The starting design is an 81-residue minibinder that rests its first and third helices against a carboxypeptidase-like regulatory domain-containing protein from Paraburkholderia unamae. All structures and binding effects described here come from computation, and none from experiment.

Target sequence: MSRTTRFYRSVTAASLFVLAASMHVASAQTTAGLPAVQGQNHVEYVTGGIGHDQALALRDAGHTWPLSLGFFGPQGDYLANVHVEITAANAQKLLQAESTGPYMLVKLQPGAYHVTARYEGNTQQKDITIPQGKNEAVSFRF

Starting binder: DEIVLTKEELKRLFREVPRVLLRANRNPSREDIEILEKLYEIVDRILRESAGRYSEENVARLRYYRETMKSDIKRLKRILQ

Co-folded model of the target and the binder:
């Protein structure tokens, strides 16, 4: 019976940081201390910003990504654990991901998209257009 | 024995870590540093002893939270000295 295991919790910190740094370098497109770039359906994205330095980096990098999503509470407080879905205008599902901090940056081609964000049972949807050669910044407030 | 969180306990951990980190970074307090230290110890222990019981996605998120807490705890302690 494993009844006593809940009292003893510790793990060394070394392996994930080293792996994340290695994958971060291998992903090269986000070299300014951003979280590792991930992909779904040929759509690259990054999410994070619960750490102080990472939040600053993601906010700054958002100006150079085609789509920057921000997630905030009623007083402008930063949120995490927002479920995001992005579909193209032709209903093609491009991204289904959980935010791990207040920001998600997404590389999308110019065009029209439906972005759905759900946080603690509250769902918002925004229709957006990403113009050629520009970025679009979208905020969700819950 | 290994420490293995239920699905519900893991969801609460994934909610609590960002909530406390983001609160502490906005308005530093010794109370939140103490909470972060406890959360760090829990996450660190899970990763050291029980990582194989979780999906790769969950392990990656736990590692991200552990390293973020470690870095921010050091910064917050420096601010409050």

The binder's Pro18, Leu21 and Leu22, on helix 1, and Tyr64, Tyr65 and Thr68, on helix 3, gather around Ile50, a hydrophobic loop residue of the target. Polar contacts surround this cluster. The binder's Arg15 forms a salt bridge with the target's Glu120, while its Arg61 and Asp72 hydrogen-bond to the target's Asn81 and His52, respectively. Every mutation below is made in the binder, on the best design so far, and is judged against that design.

The first mutant has lysine in place of Arg48, and predicted affinity is about the same. Neither side chain holds a contact with the target from this helix 2 position, and the positive charge is preserved. The binder moves a little, bringing its Asn25 against the target's His52, but the starting design is retained.

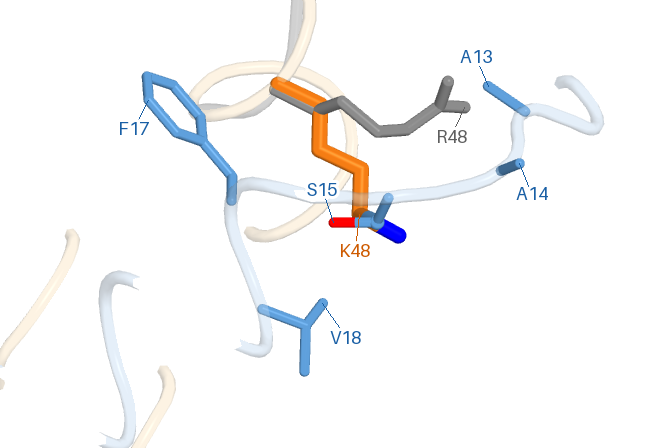
Lysine in place of Arg48 near the target's Ser15, Phe17 and Val18, with the old side chain gray, the new one orange and target residues blue. The close-ups each come from a single predicted structure, whose polar contacts are dashed; a bond that most other predictions lack is treated as absent in the text.

With alanine in place of Glu16 and arginine in place of Ser71, the modelled interaction gets stronger. Neither position, on helices 1 and 3 respectively, touches the target consistently before or after. The binder settles differently, however, and its Arg75 gains a hydrogen bond to the target's His52. The benefit may be indirect and cannot be assigned to either mutation. Both are carried forward.

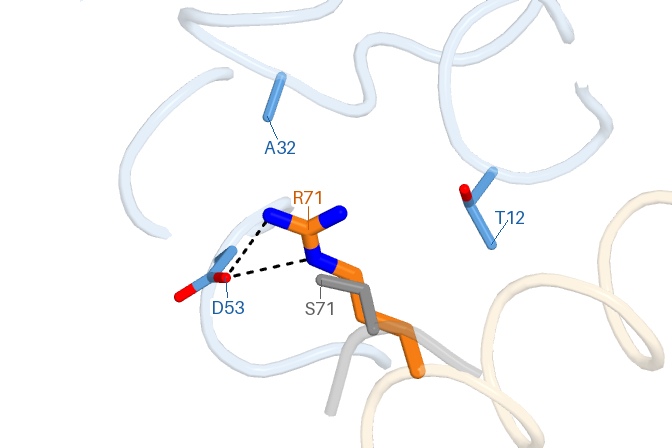
Arginine in place of Ser71, with the target's Thr12, Ala32 and Asp53.

Tyrosine in place of Arg61 is predicted to weaken binding greatly. The helix 3 arginine hydrogen-bonds to the target's Asn81, whereas the mutant cannot be placed reliably on the target. A rigid, uncharged ring probably cannot reproduce the reach of arginine, whose charge also suits the target's nearby Glu98.

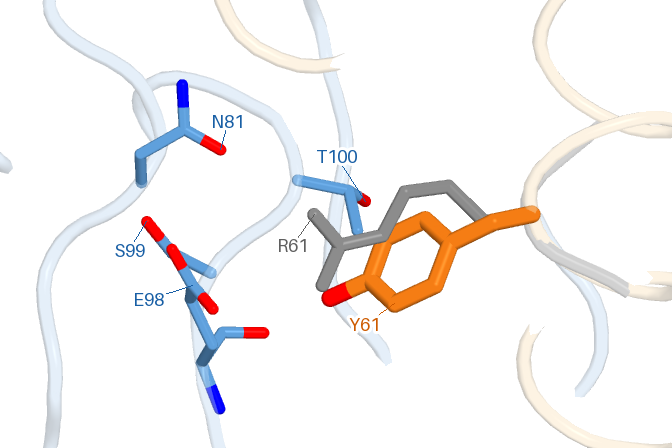
Tyrosine in place of Arg61, overlaid on the earlier pose beside the target's Asn81, Glu98 and Thr100.

Putting proline in place of Leu21 makes predicted affinity much lower. Leucine presses against the target's Ile50, and with proline the arrangement of the complex becomes uncertain. Proline lacks the backbone hydrogen donor a helix needs, so it may distort helix 1 as well as remove hydrophobic contact.

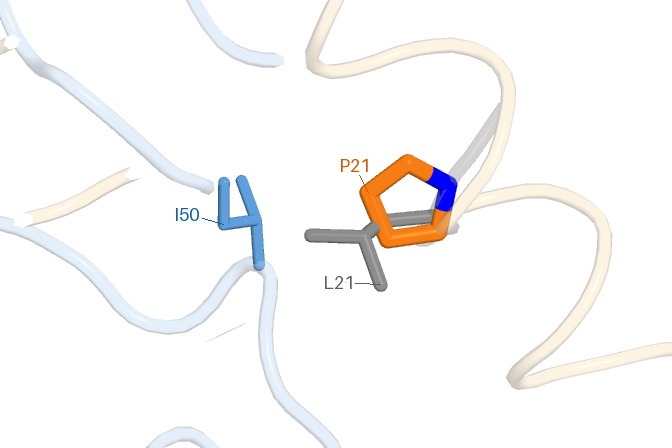
Proline in place of Leu21, overlaid on the earlier pose beside the target's Ile50.

For glutamate in place of Leu22, the predicted effect is negative. This helix 1 leucine lies against the target's Ile50 and Tyr78, while the mutant finds no dependable position. Burying a carboxylate against those side chains, close to the target's acidic Asp77, is likely to be costly.

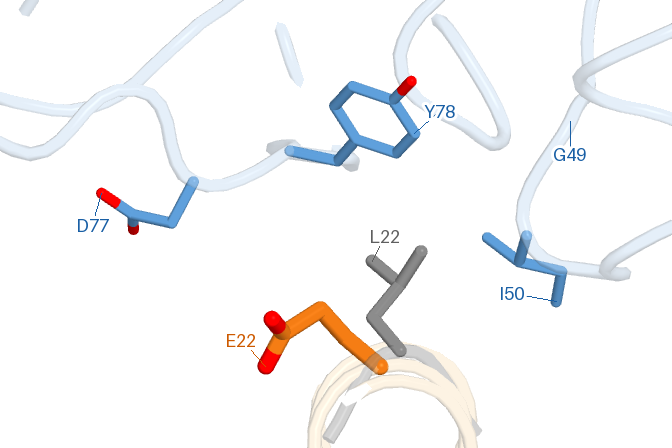
Glutamate in place of Leu22, overlaid on the earlier pose beside the target's Ile50, Asp77 and Tyr78.

The next mutant combines histidine in place of Phe14 with glutamate in place of Arg75, and the modelled interaction gets much weaker. Phe14 on helix 1 makes a backbone hydrogen bond with the target's Asn81, and Arg75 on helix 3 both touches and hydrogen-bonds to the target's His52. No clear binding mode remains. The charge reversal is a plausible cause, but the two mutations cannot be separated.

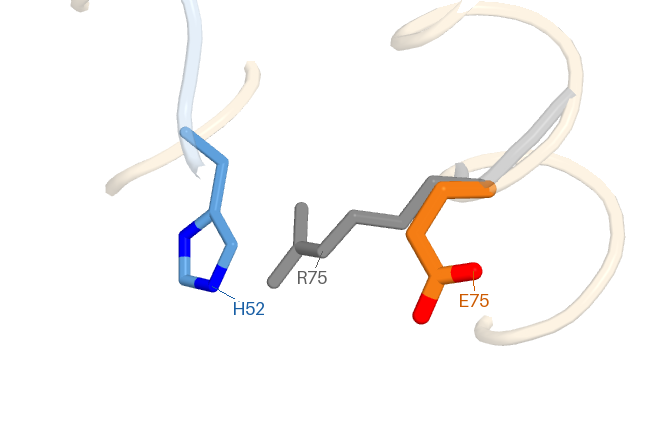
Glutamate in place of Arg75, overlaid on the earlier pose beside the target's His52.

Glycine in place of Thr68, together with serine in place of Arg75, is predicted to weaken binding sharply. The original helix 3 side chains meet the target's Ile50 and His52, respectively, and the mutant has no well-defined placement. Both replacements are shorter, and glycine also tends to loosen helices, so either could be responsible.

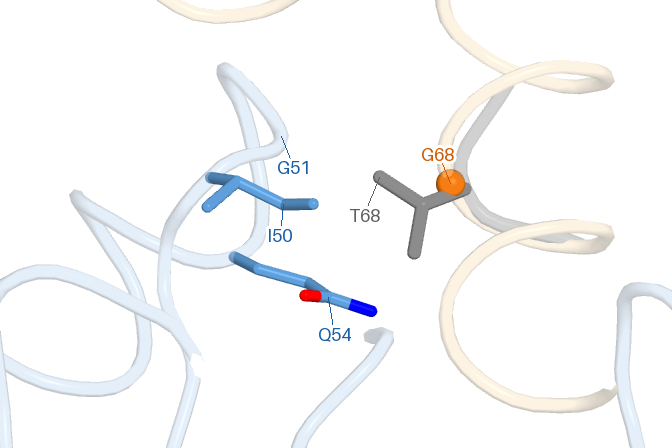
Glycine in place of Thr68, overlaid on the earlier pose beside the target's Ile50, Gly51 and Gln54.

With threonine in place of Tyr64, predicted affinity hardly changes. The helix 3 tyrosine touches the target's Ile50, Gln54 and Thr100 and hydrogen-bonds to Gln54 and the Gly49 backbone. Threonine keeps none of this, and as the binder moves, its Thr68 also leaves the target's Ile50. The contacts do not explain why so much can be lost at so little cost. Tyrosine stays.

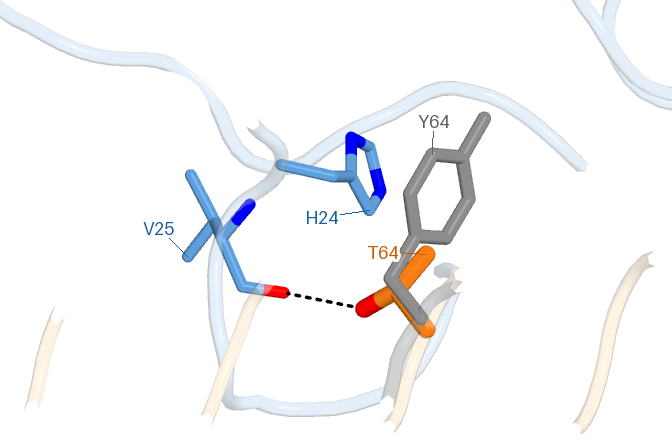
Threonine in place of Tyr64, shown in the mutant's pose with the target's His24 and Val25.

Leucine in place of Thr68 has a strongly negative predicted effect. Threonine sits against the target's Ile50, but with leucine the complex no longer takes a reliable shape. Although a hydrophobic residue might seem a natural partner for isoleucine, the space beside this loop may be too tight for the larger side chain.

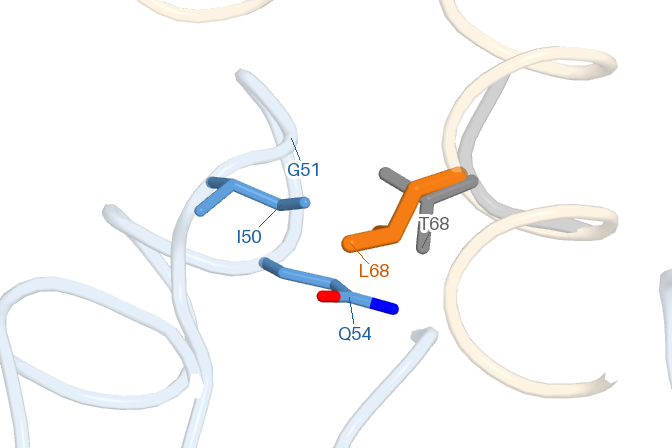
Leucine in place of Thr68, overlaid on the earlier pose beside the target's Ile50, Gly51 and Gln54.

When the binder carries tyrosine in place of Val20 and arginine in place of Asn25, predicted affinity is far lower. Both lie on helix 1, where Val20 makes no lasting target contact, while Asn25 hydrogen-bonds to the backbone of the target's Ile50 and touches His52. The mutant's placement is uncertain. Position 25 is the likelier culprit, though this pair alone cannot show it.

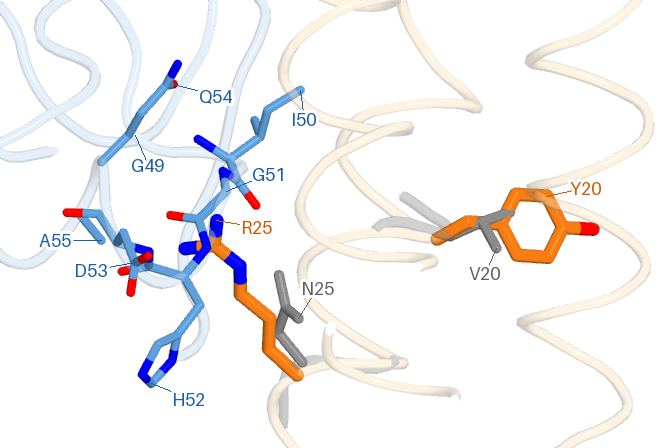
Tyrosine in place of Val20 and arginine in place of Asn25, overlaid on the earlier pose beside the target's Ile50, Gly51 and His52.

Leucine in place of Phe14 and phenylalanine in place of Tyr64 make the modelled interaction weaker. Position 14 loses its backbone hydrogen bond with the target's Asn81. Phe64, lacking a hydroxyl, only grazes the target's Gln29 and Gln54, and the repositioned binder's Asn25 lets go of the target's Ile50 backbone. Since threonine is tolerated at position 64, the missing tyrosine hydrogen bonds are unlikely to be the whole explanation.

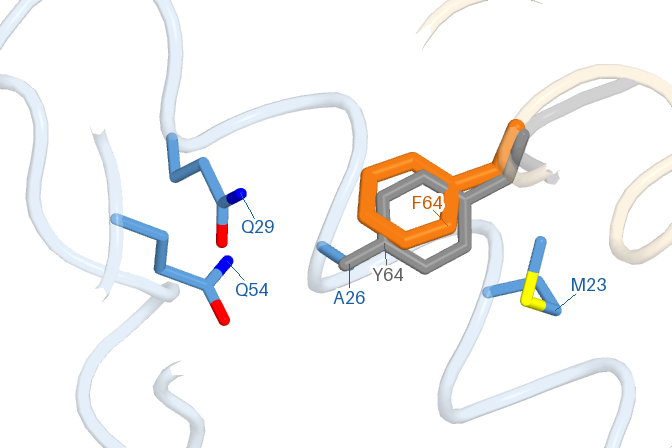
Phenylalanine in place of Tyr64, shown in the mutant's pose with the target's Gln29 and Gln54.

Valine in place of Tyr64 has an essentially neutral predicted effect. Like threonine, it gives up the tyrosine's contacts around the target's Gly49, Ile50 and Gln54, and this time the binder adopts a different pose. A residue with many contacts can thus be replaceable, perhaps because the binder finds another way to sit. The mutation is not kept.

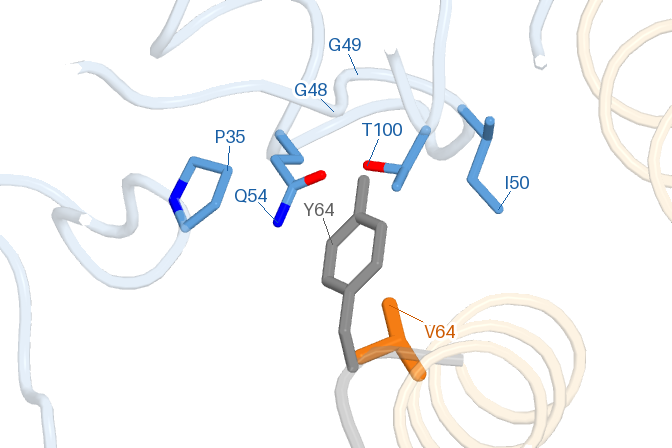
Valine in place of Tyr64, with the target's Gly49, Ile50, Gln54 and Thr100.

Arginine in place of Asn25, now on its own, is predicted to weaken binding severely. Where asparagine fits against the target's Ile50 backbone and His52, arginine leaves the binder without a convincing placement. This mutation is therefore enough to account for the earlier result with Tyr20. A long, charged side chain probably crowds the loop.

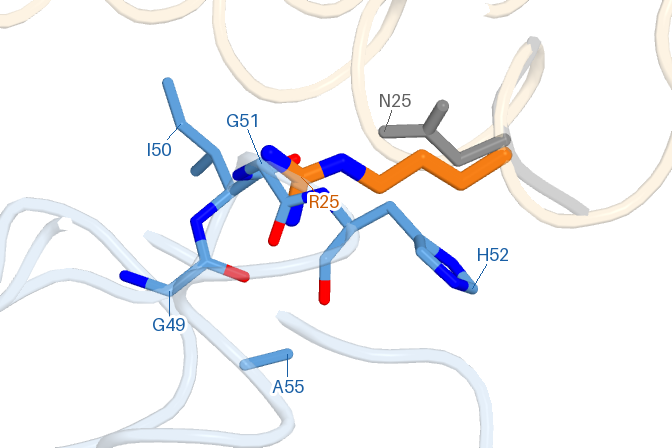
Arginine in place of Asn25, overlaid on the earlier pose beside the target's Ile50, Gly51 and His52.

With phenylalanine in place of Leu22, the modelled interaction gets much stronger. Leucine touches the target's Ile50 and Tyr78, whereas the ring spreads across Gly76, Asp77 and Tyr78. A flat aromatic face plausibly covers this loop better, especially where glycine leaves the backbone exposed.

As the binder adjusts, its Tyr65 gains a hydrogen bond to the target's Thr100 backbone and its Arg15 lies against the target's Glu120. The gain comes despite the binder's Glu57 approaching the like-charged Glu98 of the target. The binder's Phe14 and Asn25 also lose their hydrogen bonds, and its Pro18 leaves the target's Ala80. Phe22 joins the best design so far.

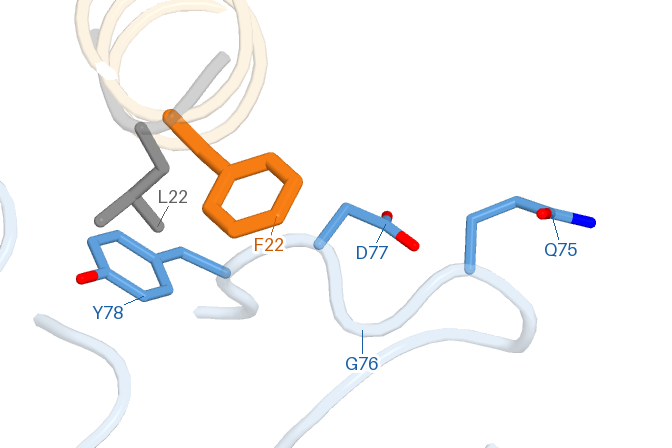
Phenylalanine in place of Leu22, shown in the mutant's pose with the target's Gly76, Asp77 and Tyr78.

Glutamine in place of Arg45 leaves predicted affinity much as it was. Neither residue engages the target from helix 2, which likely explains why the charge matters little. A shift brings the binder's Arg15 against the target's Tyr119 without evident benefit, and Arg45 remains.

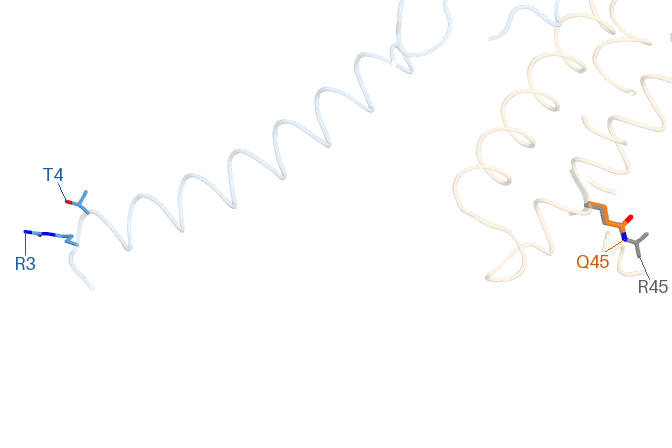
Glutamine in place of Arg45, with the target's Arg3 and Thr4.

For arginine in place of Phe22 plus glutamine in place of Glu49, the predicted effect is strongly negative. Phe22 covers the target's Gly76 to Tyr78, while Glu49 on helix 2 has no regular partner on the target. The mutant cannot be positioned with confidence. Losing the ring is the more likely cause, even though arginine could in principle pair with the target's Asp77, but neither mutation is tested alone.

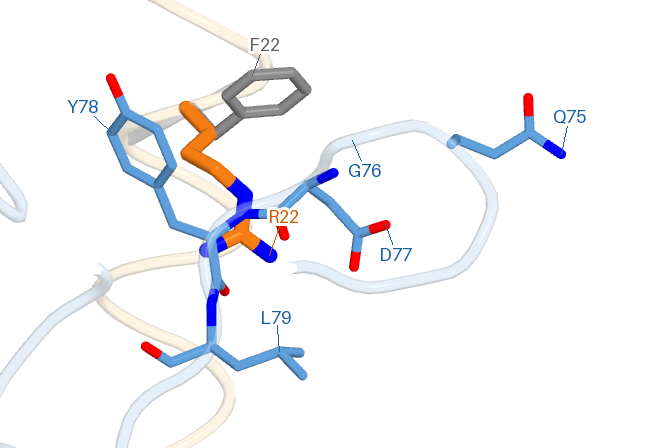
Arginine in place of Phe22, overlaid on the earlier pose beside the target's Gly76, Asp77 and Tyr78.

Tyrosine in place of Arg71 leaves the modelled interaction about as strong as before. In the best design so far, Arg71 has come to form a salt bridge with the target's Asp53. With some movement of the binder, tyrosine lies against the same aspartate and hydrogen-bonds to it. One polar contact seems to substitute for the other, and arginine is retained.

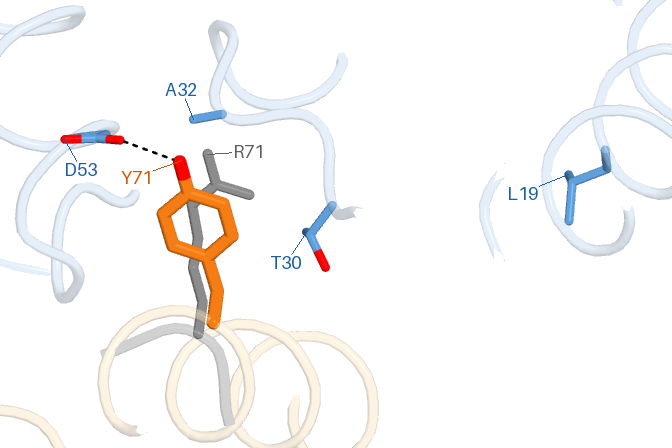
Tyrosine in place of Arg71, with the target's Thr30, Ala32 and Asp53.

Isoleucine in place of Pro18 is predicted to strengthen binding. Proline touches the target's Ile50 and Tyr78, and isoleucine keeps both while also reaching Ala80. It probably fills this hydrophobic patch more fully and may regularize helix 1. The accompanying shift costs the binder a salt bridge from Arg61 to the target's Glu98, a hydrogen bond from Tyr64 to the target's Ile50 backbone, and Arg15's packing against the target's Glu120. Ile18 is carried forward.

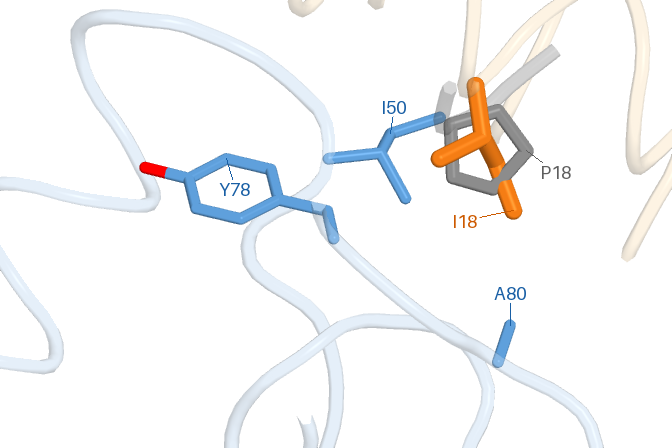
Isoleucine in place of Pro18, with the target's Ile50, Tyr78 and Ala80.

With glutamine in place of Leu21 and leucine in place of Asp72, predicted affinity is much lower. Leu21 contacts the target's Ile50, while Asp72 on helix 3 touches the target's Gly51 and hydrogen-bonds to the His52 backbone. No reliable complex emerges. One mutation puts a polar group at a hydrophobic contact and the other removes a hydrogen-bond acceptor, so either or both may be at fault.

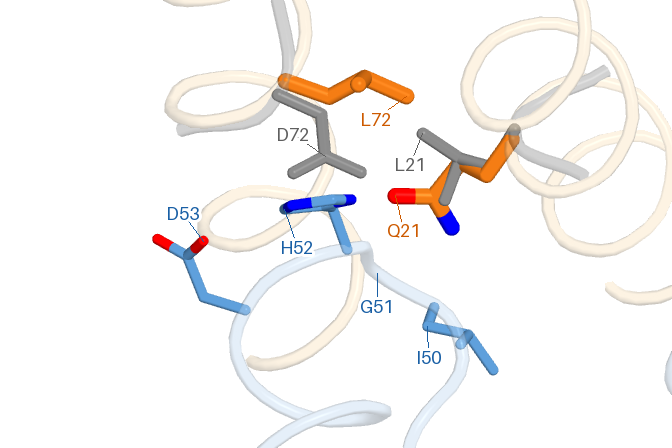
Glutamine in place of Leu21 and leucine in place of Asp72, overlaid on the earlier pose beside the target's Ile50, Gly51 and His52.

The best design overall carries Ala16, Ile18, Phe22 and Arg71. Its interface is modelled with confidence, and its predicted affinity is far higher than that of the starting design.

Final binder: DEIVLTKEELKRLFRAVIRVLFRANRNPSREDIEILEKLYEIVDRILRESAGRYSEENVARLRYYRETMKRDIKRLKRILQ

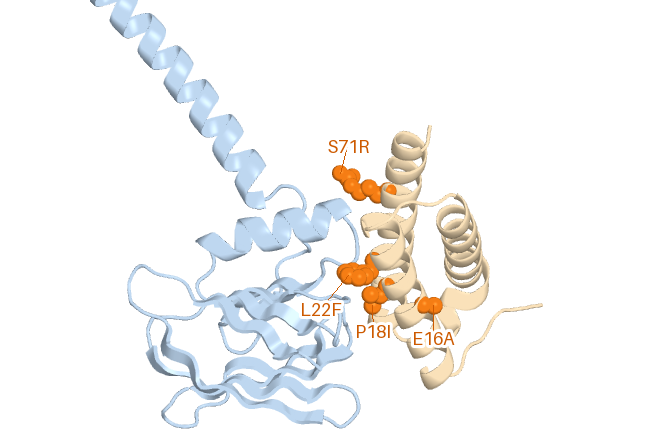
The final complex, with the target pale blue, the binder pale orange and the side chains that differ from the start as orange spheres.

Against this target, the predictions favor hydrophobic coverage of Ile50 and the surface from Gly76 to Ala80. On binder helix 1, that means isoleucine at 18, leucine at 21 and an aromatic ring at 22. On helix 3, Tyr65 and the compact Thr68 complete the cluster.

Around it, they favor arginine at binder position 61 for the target's Asn81 and a small polar residue at 25. Asp72 and Arg75 appear worth keeping for the target's His52, though they are changed only in double mutants. Arg15 keeps its salt bridge to the target's Glu120, but its contribution is untested. There is more freedom at binder position 71, where arginine or tyrosine can meet the target's Asp53, at 64, which tolerates threonine or valine, and at 45 and 48 on helix 2. The predictions argue against proline at 21, charge at 22, and bulkier side chains at 25 and 68, where the binder runs close to the target's Ile50 loop.